Q: The target is the cAMP-binding domain of a Flavobacteriales CRP or cAMP-dependent protein kinase regulatory subunit.

Target: MIKIHFEPLDIKKKKILIEKNSPCNKLFFVNKGLLRAFYIDSNGNEFTRRISWESGFLTNMDSFRKNGIDNNETIECIENAEILQITKKDLDLLLSGSENLAKVYQAILEKYMAINIRRYHHISTSTPLERLIYFNKNYPSLKNRINDSILASFLSISRKTLIRTKQELIRR

Starting minibinder: MTEEEKEKEEQKRQQIMVALPLKKSAKKLLVSDDYPDYDDNDEEQKKENLRILKKAEKIIDEVIEEVRALN

The predicted pose of the binder on its target:
């Protein structure tokens, strides 16, 4: 019998949990604090794909589903956190023992996929001002918890554009 | 207790450790003020999500009771 456990960890801000090009074979759950997944494109621009806060999960699912191979993202703690983690192998074993837990897990994944697809569509079709308004509406739990550099990378705009956009929003 | 019974009890305890984060995440996604644009007009999806959450809560409670009965 494989011993399986969800290990609790206290993580300091700026700690790297998964480095790019290292296996992303772990799923993280946030009890407290913030984690993000981000990547850097061929031009050196940083993009934050996802930020996870309290009661949220985080992994690079494209890598995690393949037991960690082909990971191109970094997972970083961006606010002092308490987290739980589990490997792909251990999660699969536990879910195989309960059809109902597997259905809950599947429903959670489907909800996150839909949220991420809507975010992607919004960013690809919206001005910087529209992206900031959308962020303020849909991410109230992140208000005042992330710096402008991370927010700009989450909105796929430069930090300079974000500062200008914030000034534009205030004038309205 | 046999070794087989000890292994089953440990597996159930580990399932509870996974079940609790899953329950918390499902609650967050169903009742949070976050992502209002996602669920704005989908009452059928809201009903299905609530059904799944209630079923998960029942399963977790049943597993906890089974573990307590073994001790």

A: All structures and outcomes here are computed, with no experimental support.

Q: What does the binder swap L22K do?

A: It is predicted to be severely damaging. In helix 1, Leu22 rests against the target's Phe57, Tyr105 and Ile108. With lysine, no reliable binding mode emerges, probably because burying a charge among these hydrophobic groups is costly. The starting design remains the reference.

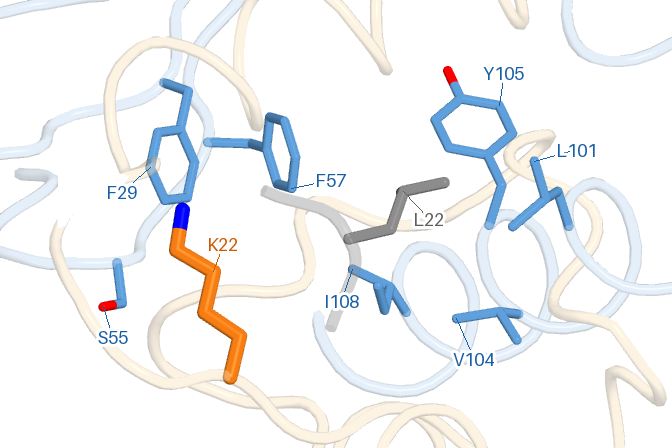
L22K overlaid on the reference pose near target Phe57, Tyr105 and Ile108, with the old side chain gray, the new orange and target residues blue. Each close-up shows one of several predicted models, with close polar atoms joined by dashes; a bond that most other predictions lack is treated as absent in the text.

Q: And P21A, next door?

A: It is predicted to be beneficial and becomes the reference. Alanine keeps proline's contacts with target Phe6 and Phe29 but loses Phe57. That does not explain the gain; alanine may simply suit the helix better.

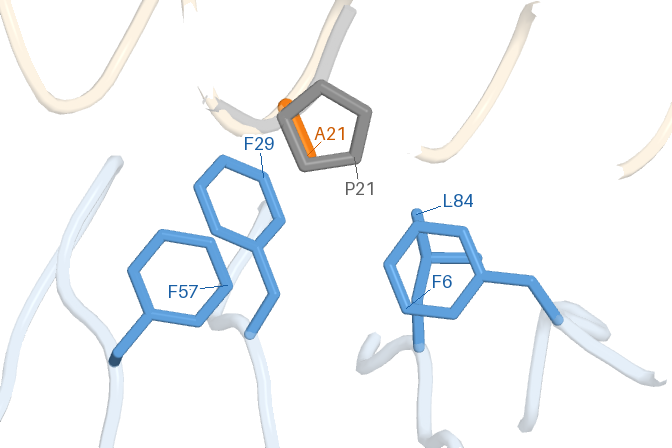
P21A near target Phe6, Phe29 and Phe57.

Q: What about P36S, in the loop?

A: The swap is predicted to be neutral and is not kept. Serine only grazes target Asn138, which proline lies against, suggesting that this packing matters little.

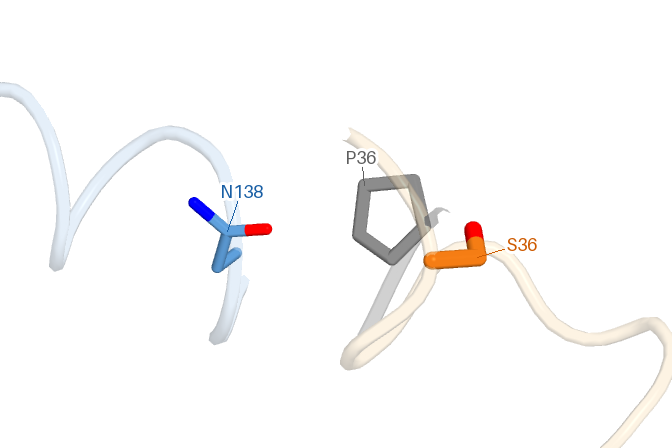
P36S beside target Asn138.

Q: How does V18I fare, in helix 1?

A: It is predicted to be tolerated, without gain, so valine stays. Both side chains meet target Phe6, while isoleucine trades Leu94 for Leu91, one hydrophobic partner for another.

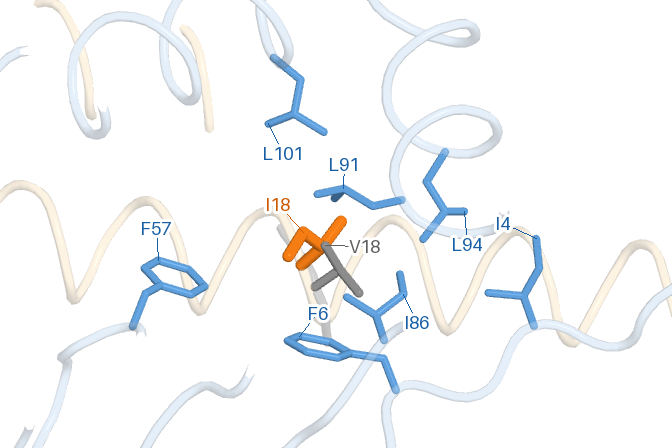
V18I among target Phe6, Leu91 and Leu94.

Q: And E7D+V18K+I60M?

A: This candidate is predicted to be highly deleterious and is dropped. In the reference, binder Glu7 pairs with target Lys3, Val18 meets target Phe6 and Leu94, and Ile60, in helix 2, meets target Val104. The candidate cannot be placed confidently. Lysine in a hydrophobic site is the likeliest cause, though no swap is isolated.

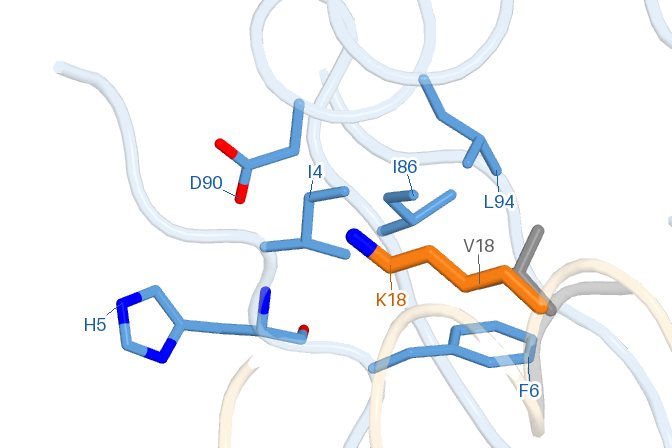
V18K overlaid on the reference pose near target Phe6 and Leu94.

Q: What comes of Q11F, in helix 1?

A: The candidate is predicted to bind more tightly and becomes the reference. Glutamine has no lasting partner, whereas phenylalanine reaches target Ile4, Leu93 and Leu94, plausibly burying more nonpolar surface. Binder Gln14 also gains a hydrogen bond to the target's Phe6 backbone.

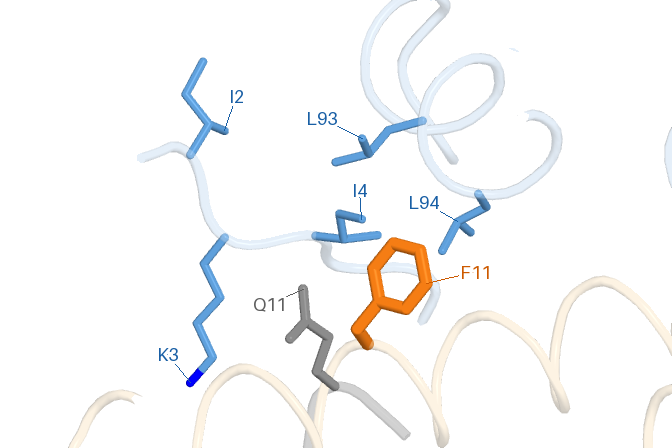
Q11F near target Ile4, Leu93 and Leu94.

Q: And A19K, further along?

A: Weaker binding is predicted, so alanine stays. It touches target Leu101; lysine reaches Leu94 too, but the binder shifts and its Phe11 loses that leucine. A long, charged side chain seems to fit poorly here.

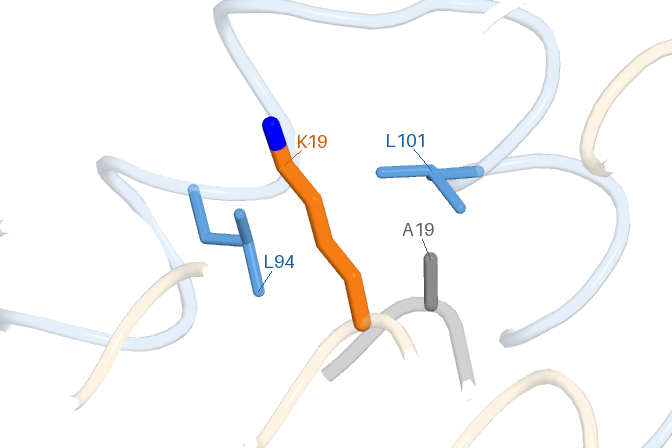
A19K beside target Leu94 and Leu101.

Q: What about A21L+L22A+D34Y?

A: The combination is predicted to be very damaging and is discarded. Binder Leu21 adds target Leu84, but Ala22 keeps only target Tyr105, losing Phe57, Leu101 and Ile108. In the loop, Tyr34 lies against target Trp53, Ile115 and Tyr139 but lacks aspartate's hydrogen bonds to Ser141. Either loss could be responsible.

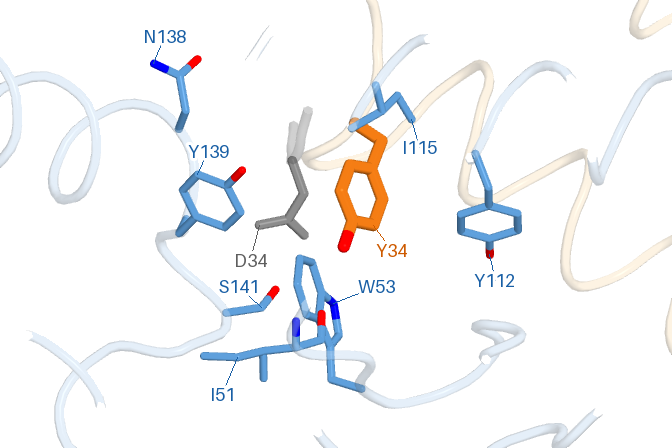
D34Y among target Trp53, Ile115, Tyr139 and Ser141.

Q: And D34N+I60D+V63L?

A: It is predicted to bind far more weakly, and the reference stands. Binder Asn34 only brushes target Trp53 and Ser141, without the hydrogen bonds. In helix 2, Asp60 gives up target Val104, and Leu63 loses valine's faint contacts. Lost loop anchoring and lost hydrophobic packing are both plausible causes.

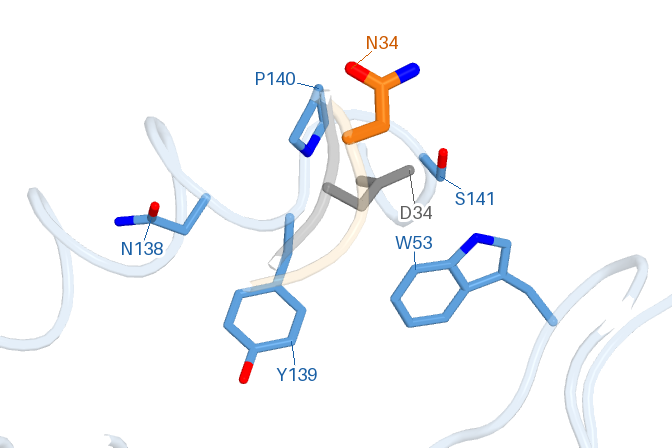
D34N near target Trp53, Pro140 and Ser141.

Q: How does F11Q+Q14E+V63T do?

A: It is predicted to be strongly deleterious and is set aside. Binder Gln11 loses most of the ring's packing, and Thr63 has no stable partner. Glu14 loses the hydrogen bond to target Phe6 and sits near target Asp90, where repulsion is likely. The pose also moves, further obscuring each swap's share.

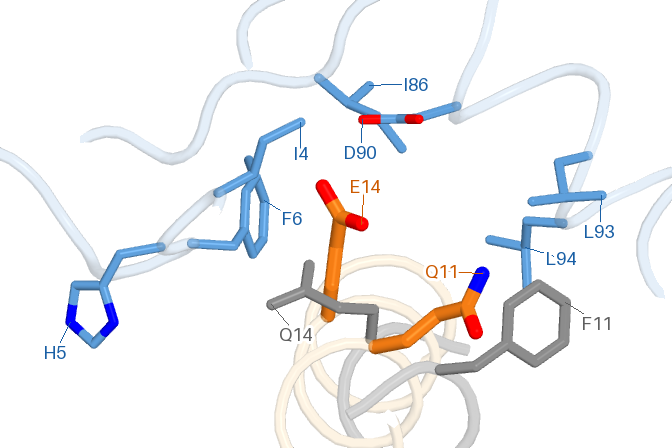
F11Q+Q14E near target Ile4, Phe6, Asp90 and Leu93.

Q: What about R13E, in helix 1?

A: It is predicted to be neutral and is not carried forward. Arginine only skims target Glu7 and glutamate makes no persistent contact, so charge appears unimportant here.

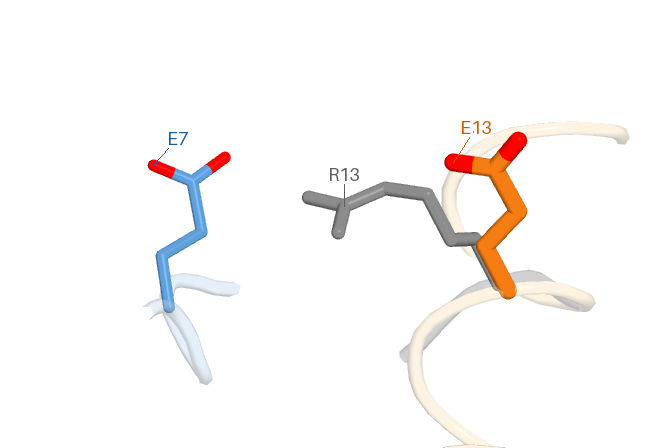
R13E beside target Glu7.

Q: And L29F, late in that helix?

A: This swap is predicted to be deleterious, so leucine stays. Phenylalanine retains target Ile108, Lys111 and Tyr112 and adds Phe57 and Ile115. However, binder Leu22 loses target Phe57, and binder Gln14 loses its hydrogen bond. The ring may unsettle the rest of the helix.

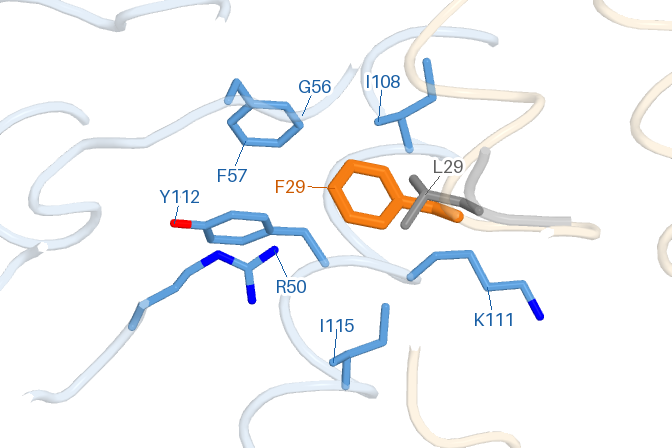
L29F among target Phe57, Ile108, Tyr112 and Ile115.

Q: What does Q14Y do?

A: The candidate is predicted to bind more weakly and is not kept. Tyrosine lies against target Ile4, Phe6, Ile86 and Asp90, which apparently does not make up for losing glutamine's hydrogen bond to the Phe6 backbone and its contact with Leu94.

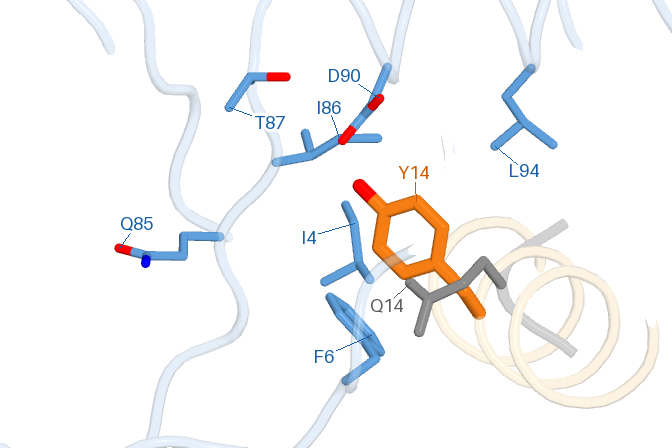
Q14Y near target Ile4, Phe6, Ile86 and Asp90.

Q: And Q14Y+K28M+A56F?

A: This set is predicted to be advantageous and becomes the reference. Binder Tyr14 now hydrogen-bonds to the target's Gln85 backbone. Met28 keeps target Ser55 but loses lysine's bonds to the Trp53 and Glu54 backbones. In helix 2, Phe56 covers target Val104 and Ala107, where alanine hardly reaches Val104. Since Q14Y alone is unfavorable, one or both companions probably supply the gain.

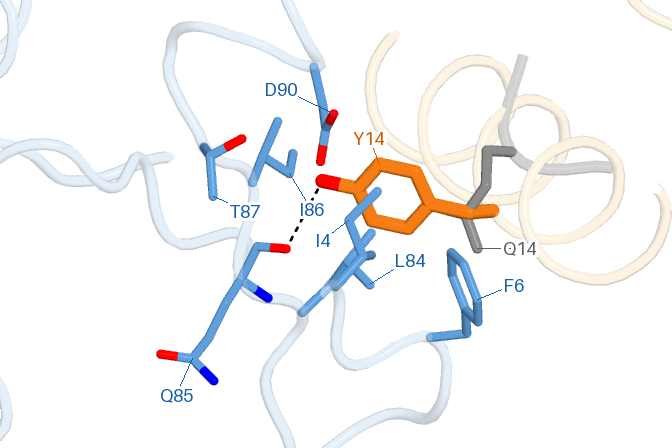
Q14Y near target Phe6, Leu84, Gln85 and Asp90.

Q: How about L29I+L30M+D37L?

A: Much weaker binding is predicted, leaving the reference unchanged. Binder Ile29 trades target Ile108 for Ile115, and Met30 settles against target Lys111. In the loop, Leu37 gains packing but forfeits aspartate's salt bridge to that lysine. The losses may outweigh the gains, but the swaps cannot be separated.

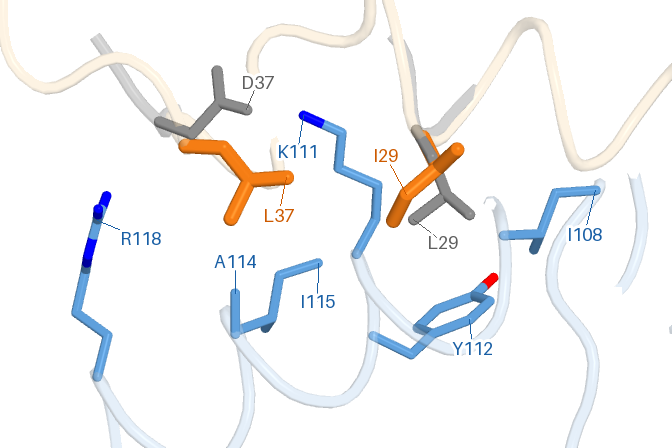
L29I+D37L near target Ile108, Lys111, Ile115 and Arg118.

Q: And Y14N+L30W+V63T?

A: It is predicted to be beneficial and becomes the reference. Binder Asn14 hydrogen-bonds to the backbone of target Ile4 instead of Gln85, and touches Phe6 and Leu94. Trp30 spreads over target Ala107, Ile108 and Lys111, where leucine only grazes Lys111. Thr63, like valine, meets target Leu101. The compact amide and the broad ring could both contribute.

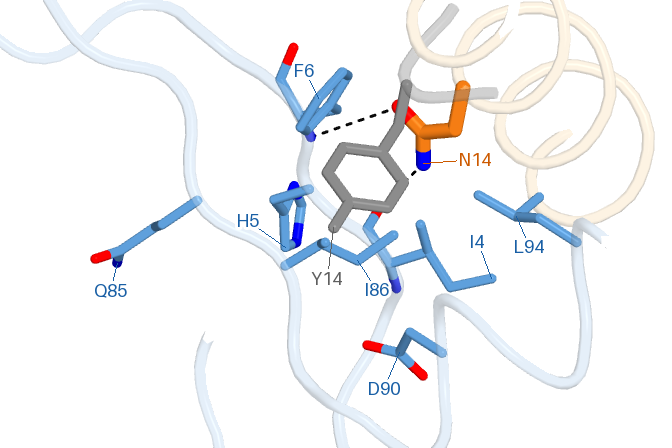
Y14N among target Ile4, Phe6 and Leu94.

Q: Which design is best overall?

A: This last candidate, which is predicted to bind far more tightly than the start and carries Q11F+Q14N+P21A+K28M+L30W+A56F+V63T.

Final sequence: MTEEEKEKEEFKRNQIMVALALKKSAKMLWVSDDYPDYDDNDEEQKKENLRILKKFEKIIDETIEEVRALN

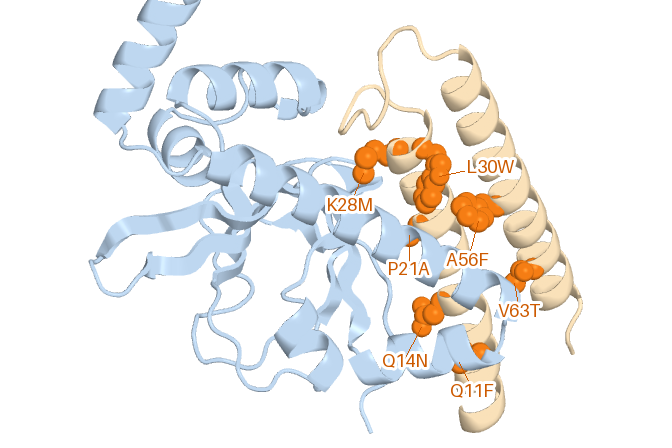
The final complex, with the target pale blue, the binder pale orange and side chains that differ from the start as orange spheres.

Q: What does this target want from a binder?

A: The predictions favor a hydrophobic face on helix 1: phenylalanine at 11 for target Ile4, Leu93 and Leu94, valine or isoleucine at 18, alanine at 19 and 21, and leucines at 22 and 29 around target Ile108. Aromatics at binder positions 30 and 56 look useful, though only as parts of combinations, and binder Ile60 adds packing against target Val104.

The favored polar contacts are an amide at 14 bonding to the target backbone and, on evidence from combined swaps, binder Asp34 with target Ser141 and binder Asp37 with target Lys111.

The predictions disfavor charge on the hydrophobic face, at 19 and 22 and probably at 18 and 60. They also disfavor bulk that adds local contacts while costing others along the helix, as phenylalanine does at 29.